User: The target is a bacterial MaoC-like domain-containing protein, and the binder is a nanobody. What is the site like?
Target sequence: MHFADLTLGYEFPAVEHQVTQDIIDLAAVAHLDFNPVHTNIPWNERAQVFHMPDTAAHGMFTMSMMASVVDRHWRAEGAQIRTMQTKFTKPVRVGETTRATGSITELHPLGPGRNAVVVAVRATDSTGDVVAVGTFRVAVPD
Starting nanobody: QVQLVESGGGLVQPGRSLRLSCAASGYSDLFILWAWYRQAPGKQRELVASISDNGGTGYADSVKGRFTISRDNGKNTVYLQMNSLKPEDTAVYYCNVNYRAYWGQGTQVTVSS

Structure prediction before any mutation:
């Protein structure tokens, strides 16, 4: 896809992931983040840091899923995410299914080899609640 | 929790201007994107303009040069200045925060002679 073909408001295909304790435990190793809120079930049953007895997914895992909204289809076309800004608005419990969607919200015709877009992305849980939102700046081929 | 209230819609003649406002209750540092969408009868809701928390803006081609989105820094209000209005701008205009996460109830804009 070429920058000139892109339009404000283009909607990316959705990405879904089921969040399992196995995936959370792998993310703990990958991110070196063993906080018991993510990894220790009996601790969560007592502490309830997020007012729930379940473990929760790492924010970085959710952000990676949101980035895949762009990368799943555009990486092969030469697009590159340059910056990511993400806010996490609700914990993602183990056992949730999260769904991420995104849309182009800015077009920056900065010249050959420098064109970029901004993609807004959000993730929701199975109840429809927003769990994360972000804006990603993406370099796009001419 | 998050409530968005639009105002400033109305009936105007072609060529005139309107300024829409959207106030959010409980502004938060979690808000990173403000946008205006519109929906004309029988059409899908479309993105009209957006502004991010770092000030970057986007505009649909149909409104570029005529509409300006802005926000009151450190405040909970975003604006859409709509100049040189045309009959095809007639729609319900919706305020949105964080890419379709939170919506207002909409304000009607009608451009007709």
């Amino acid at each position: 896809m070429h920058f000139a073909d892109l339009t404000l408001g283009y909607e990316f295909p959705a990405v879904e992931h089921q969040v399992t304790q196995d995936i959370i435990d792998l993310a703990a190793v990958a991110h070196l983040d063993f906080n018991p809120v993510h990894t220790n079930i009996p601790w969560n049953e007592r502490a309830q840091v997020f007012h729930m007895p379940d473990t929760a997914a790492h924010g970085m895992f959710t952000m990676s899923m949101m980035a895949s909204v762009v990368d799943r289809h555009w990486r092969a076309e030469g697009a590159q995410i340059r910056t990511m800004q993400t806010k996490f608005t609700k914990p993602v419990r183990v056992g949730e299914t999260t769904r991420a969607t995104g849309s182009i919200t800015e077009l920056h015709p900065l010249g050959p080899g420098r064109n970029a877009v901004v993609v807004a992305v959000r993730a929701t849980d199975s109840t429809g609640d927003v769990v994360a939102v972000g804006t990603f700046r993406v370099a796009v081929p001419d | 929790q998050v409530q968005l209230v639009e105002s400033g819609g109305g009936l105007v003649q072609p060529g005139r201007s309107l300024r829409l406002s959207c106030a959010a209750s409980g502004y938060s540092d979690l808000f990173i994107l403000w946008a205006w969408y519109r929906q004309a009868p029988g059409k899908q809701r479309e993105l009209v303009a957006s502004i991010s928390d770092n000030g970057g803006t986007g505009y649909a081609d149909s409104v570029k040069g005529r509409f300006t989105i802005s926000r009151d820094n450190g405040k909970n209000t975003v604006y859409l200045q709509m100049n040189s209005l045309k009959p095809e701008d007639t729609a319900v205009y919706y305020c949105n925060v964080n890419y379709r996460a939170y919506w207002g109830q909409g304000t009607q804009v009608t451009v007709s002679s």

Advisor: It is mostly a face of beta strands, edged by loops. Small and hydrophobic target residues such as Gly102, Ala120 and Val133 lie among charged ones, including Glu11, Lys87, Glu106 and Arg122. Both chains are numbered sequentially, without an antibody numbering scheme. Every structure and binding effect here is computed, not measured.

User: What does the swap S52R in CDR2 do?

Advisor: The mutant is predicted to bind better. The binder's Ser52 hydrogen-bonds to target Glu106. Arginine makes that a salt bridge and also packs against target Val118 and Thr135, which probably outweighs the like charge of target Arg137 nearby. This becomes the best design so far.

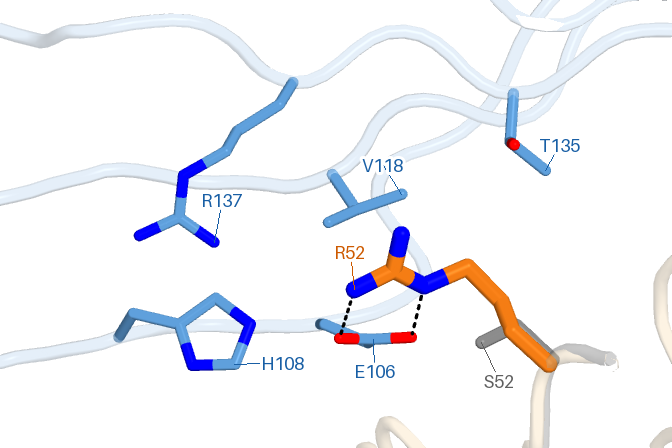
S52R with the old side chain gray, the new one orange, and target Glu106, Val118, Thr135 and Arg137 blue. The close-ups each come from a single predicted structure, whose polar contacts are dashed; some don't hold up in repeat predictions, and the text doesn't count them.

User: And D53N next door?

Advisor: Computed binding goes down sharply, and the nanobody has no reliable placement. Its Asp53 hydrogen-bonds to target Gln85. Asparagine could do so too, so that contact alone doesn't explain the drop, though the lost charge may matter. Asp53 stays.

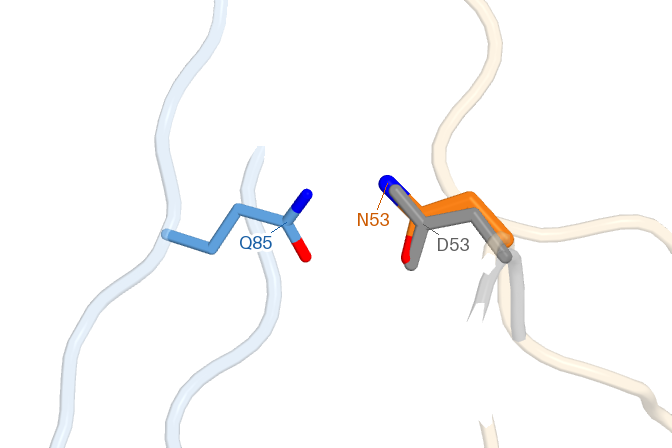
D53N laid onto the earlier pose, beside target Gln85.

User: How about R52V with Y99H in CDR3?

Advisor: The predicted effect is strongly negative, with no dependable pose. The binder's Tyr99 lies across target residues 101 to 103 and 120 to 122, hydrogen-bonding to Glu11 and the Gly102 backbone. Histidine would cover less, and valine cannot form Arg52's salt bridge. Either could be responsible, and neither is kept.

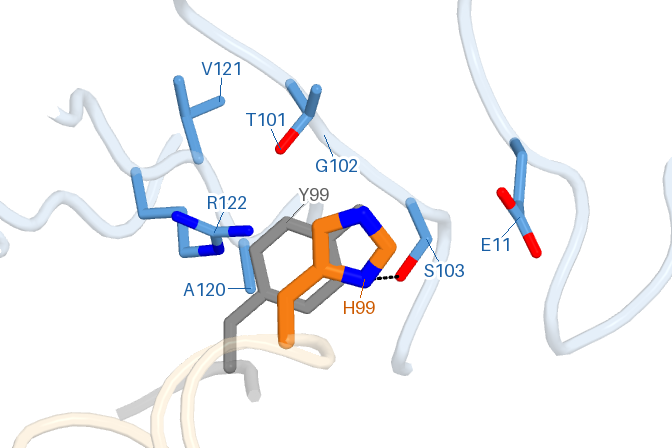
Y99H with target Glu11, Gly102, Ala120 and Arg122.

User: What about Y99I alone?

Advisor: It is predicted to bind far worse, and its position on the target is uncertain. Isoleucine is hydrophobic but has neither a flat ring nor a hydroxyl, so tyrosine's shape and hydrogen bonding both plausibly count. Tyr99 remains.

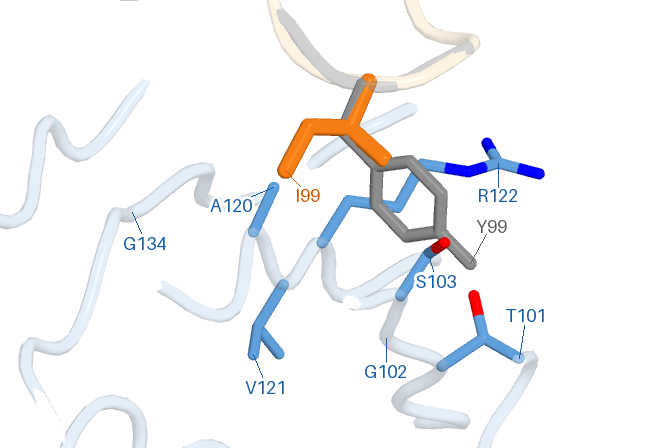
Y99I overlaid on the earlier pose, near target Gly102, Ala120 and Arg122.

User: What happens with L30M in CDR1, plus T57H and G58P in CDR2?

Advisor: Computed binding falls steeply, leaving no trustworthy pose, and the set is dropped. The binder's Leu30 packs against target Lys87, while its Thr57 and Gly58 only graze the area around target Glu106. Proline might strain the backbone, but the swaps can't be separated.

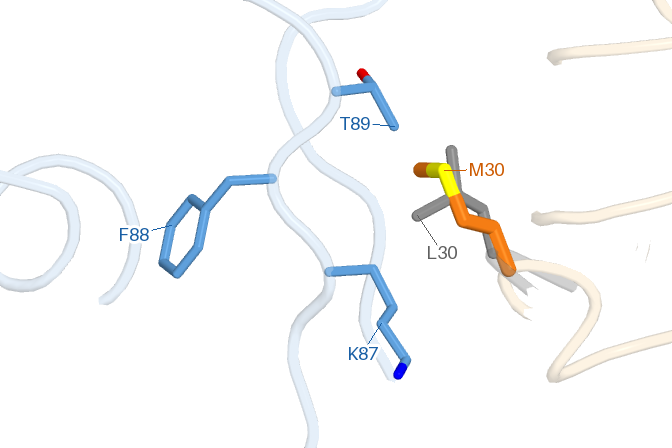
L30M placed on the earlier pose, by target Lys87 and Thr89.

User: And L30G, I32L and N98E together?

Advisor: The predicted effect is positive. The binder's Gly30 trades packing on target Lys87 for a backbone hydrogen bond to it. In CDR3, Glu98 adds a salt bridge to that lysine and still packs on target Val133. Leu32 keeps isoleucine's contacts and adds target Thr86. Better pairing with the lysine is a likely reason, though no single swap can take the credit. All three carry forward.

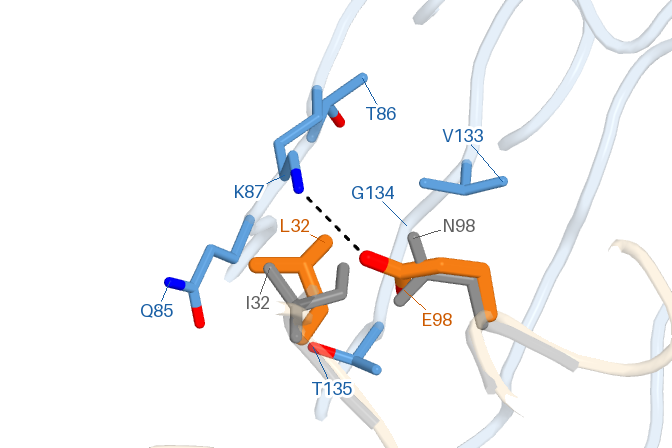
I32L and N98E with target Thr86, Lys87 and Val133.

User: What does N54D in CDR2 do?

Advisor: This mutant is predicted to bind worse. Neither side chain touches the target steadily, and the binder's Tyr99 even gains a backbone hydrogen bond to target Arg122. The contacts don't explain the loss. Asn54 stays.

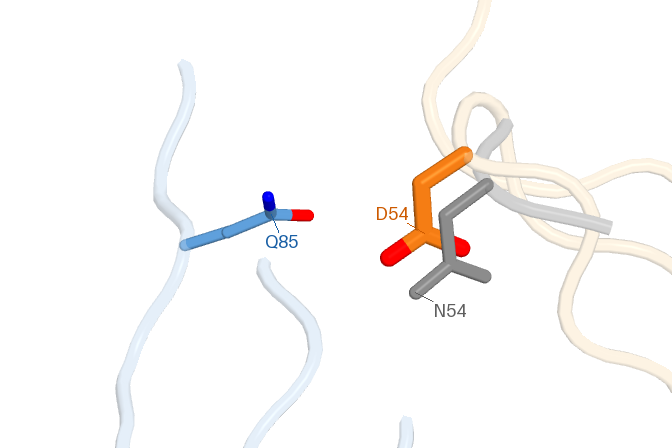
N54D shown with target Gln85.

User: How do Y27S, S50D and R52Y fare?

Advisor: The predicted effect is heavily negative, with no convincing pose. The swaps remove the binder's Tyr27 from target Lys87, replace Ser50, which hydrogen-bonds to the target Thr105 backbone, and give up Arg52's salt bridge. Aspartate near target Glu106 might also be repelled. None is retained.

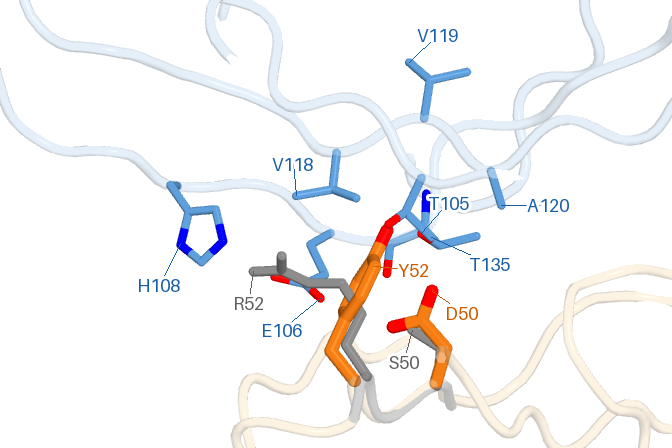
R52Y and S50D on the earlier pose, near target Thr105, Glu106 and Val118.

User: What about W34M in CDR1 with R100L in CDR3?

Advisor: Computed binding goes up. The binder's position 100 gives up a salt bridge with target Glu11 and packs on target Val130, a natural partner for leucine. Its Tyr99 gains a backbone hydrogen bond to target Arg122, while Leu32 and Ala101 lose packing on target Gly134 and Val130, respectively. Position 34 has no steady contact either way but could act indirectly. The pair joins the best design so far.

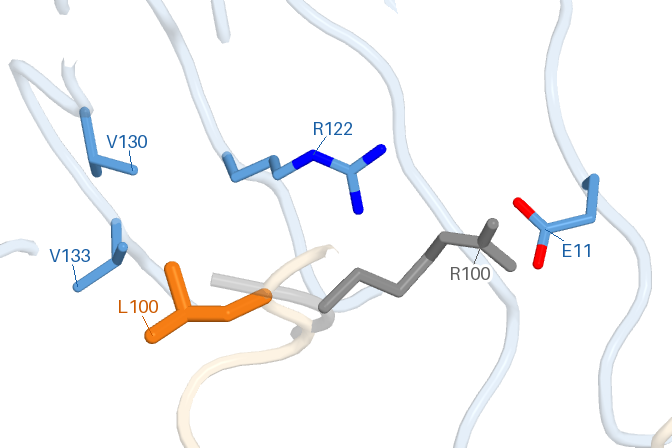
R100L with target Glu11, Arg122 and Val130.

User: And L100F?

Advisor: It is predicted to bind much worse. Phenylalanine still packs on target Val130, and the binder's Tyr27 gains packing on target Thr89, so the contacts offer no explanation. The ring may fit less well than leucine, which stays.

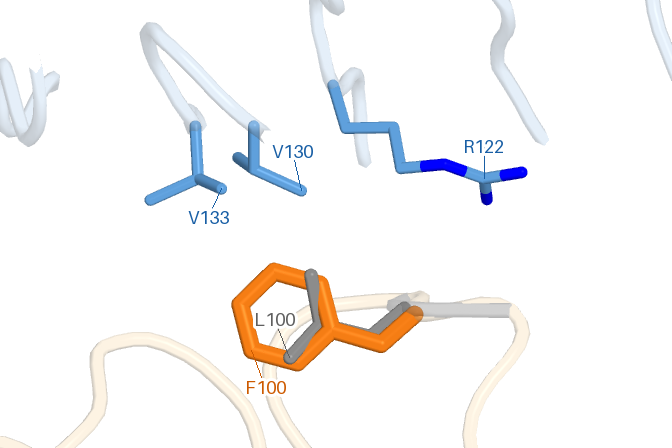
L100F beside target Arg122, Val130 and Val133.

User: What comes of L33V, L100W and A101Q?

Advisor: The predicted effect is negative. The binder's Trp100 still meets target Val130, and Val33, like leucine, only brushes the target. Gln101 adds hydrogen bonds to target Arg122 and the Gly128 backbone. However, Glu98 loses its salt bridge to target Lys87, and Tyr99 its bond to the target Gly102 backbone. Those losses may outweigh the gains, and the mutant is set aside.

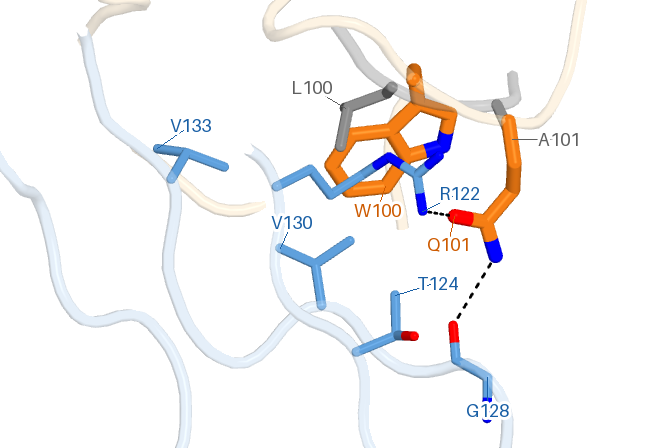
L100W and A101Q with target Arg122, Gly128 and Val130.

User: How about R52L with Y99N?

Advisor: Computed binding drops a long way, and no pose is well supported. Leucine cannot pair with target Glu106 as arginine does, and asparagine is probably too small to cover the surface under the binder's Tyr99. Both swaps are discarded.

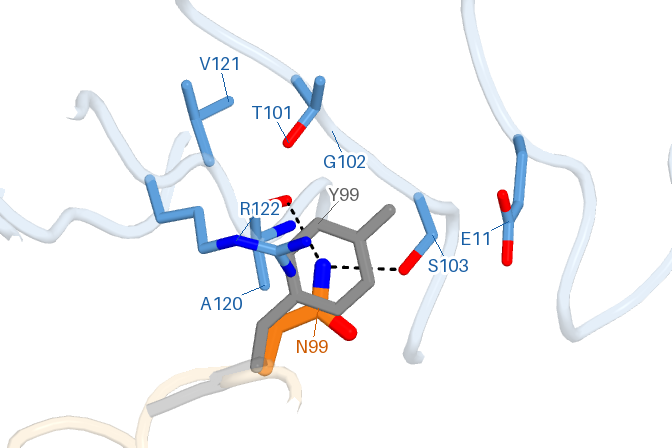
Y99N with target Glu11, Gly102, Ala120 and Arg122.

User: And L33A, R52H and Y99W?

Advisor: This mutant is predicted to bind far worse, with an unresolved placement. The binder's Leu33 has little contact to lose. Histidine is shorter than Arg52 and mostly neutral, while tryptophan is bulkier than Tyr99 and lacks its hydroxyl. The cause can't be assigned, and nothing carries over.

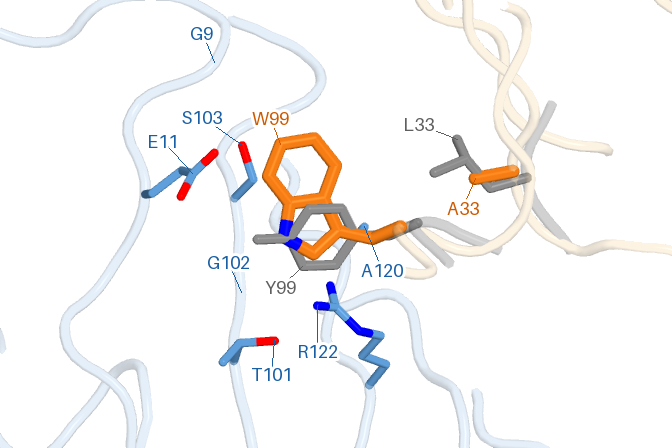
Y99W and L33A near target Glu11, Ser103 and Ala120.

User: What do D29E and F31W in CDR1 do?

Advisor: Computed binding goes down. The binder's Asp29 has a salt bridge with target Lys87, which the longer glutamate hardly touches, suggesting that length matters as well as charge. Position 31 only skims that lysine with either ring. The binder's Tyr99 also loses its hold on target Glu11, although Leu100 gains packing on target Arg122. Neither swap is kept.

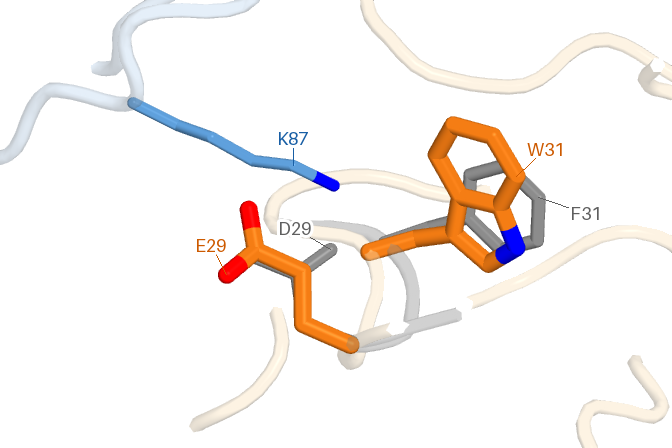
D29E and F31W beside target Lys87.

User: What about S50G?

Advisor: The predicted effect is strongly negative, with no settled pose. Glycine removes the binder hydroxyl that bonds to the target Thr105 backbone, and it may also loosen CDR2. Ser50 stays.

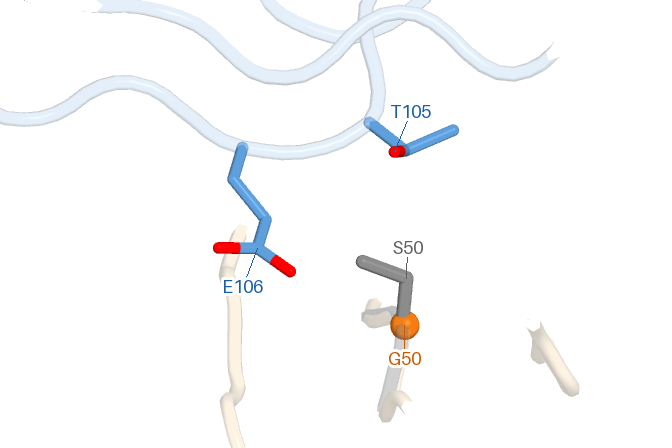
S50G laid over the earlier pose, by target Thr105 and Glu106.

User: And R52I with A101Q?

Advisor: The pair is predicted to bind much worse and lacks a credible pose. The binder's Ala101 scarcely meets target Arg122, and glutamine there is compatible with a pose in an earlier mutant. Suspicion therefore leans toward isoleucine, which cannot bond to target Glu106. Both are left out.

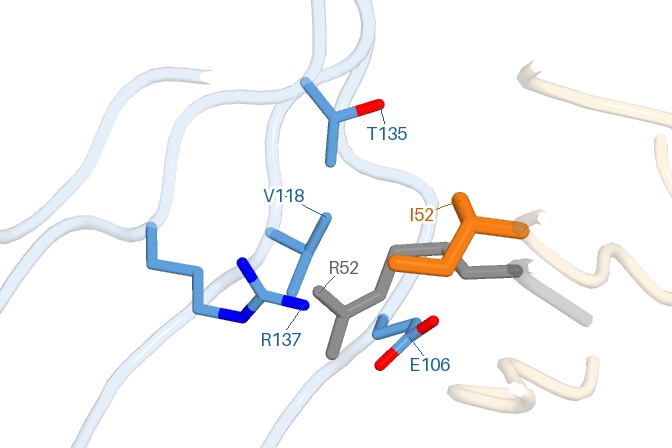
R52I with target Glu106, Val118, Thr135 and Arg137.

User: How does L32F with R52Y fare?

Advisor: Computed binding falls sharply, with no reliable arrangement. Phenylalanine may crowd the space the binder's Leu32 fills between target Gln85, Thr86, Lys87 and Val133, while tyrosine forfeits Arg52's salt bridge. The best design so far is unchanged.

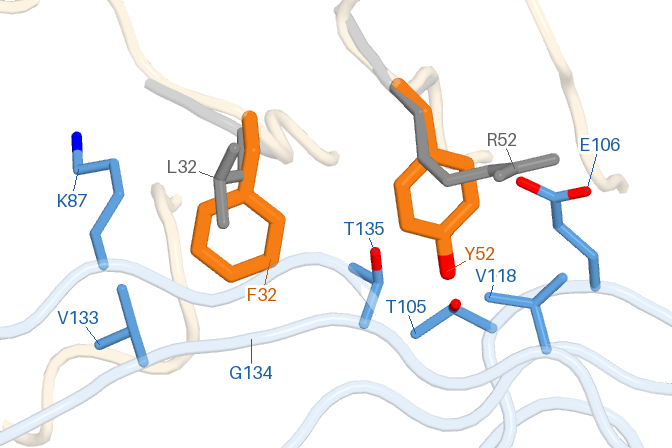
L32F and R52Y on the earlier pose, near target Lys87, Glu106 and Val133.

User: Which design is best overall?

Advisor: The one carrying L30G, I32L, W34M, S52R, N98E and R100L. It is predicted to bind far better than the start, and its modelled interface is confident.
Final nanobody: QVQLVESGGGLVQPGRSLRLSCAASGYSDGFLLMAWYRQAPGKQRELVASIRDNGGTGYADSVKGRFTISRDNGKNTVYLQMNSLKPEDTAVYYCNVEYLAYWGQGTQVTVSS

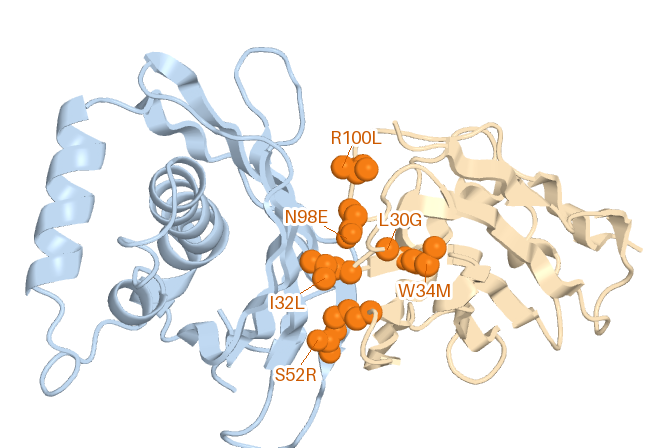
The final complex, with the target pale blue, the binder pale orange, and side chains that differ from the start as orange spheres.

User: So what does this target want from a binder?

Advisor: The predictions favor tyrosine at binder position 99, covering the strands around target Gly102 and Ala120 and bonding to Glu11. They favor arginine at 52 for target Glu106, and serine at 50 for the target Thr105 backbone. Target Lys87 is well served by the binder's Asp29, Glu98 and Gly30 backbone. Midsized hydrophobic side chains supply further packing: the binder's Leu32 on target Val133, Leu100 on target Val130, and framework Leu47 on target Leu8, Gly9 and Thr105.

The predictions disfavor aromatic rings at binder position 100, isoleucine at 99, glycine at 50, and the small changes D53N and N54D. Every mutant that replaces Arg52 is also predicted to bind far worse, though each carries other swaps. Added contacts are best judged alongside what the rest of the interface loses.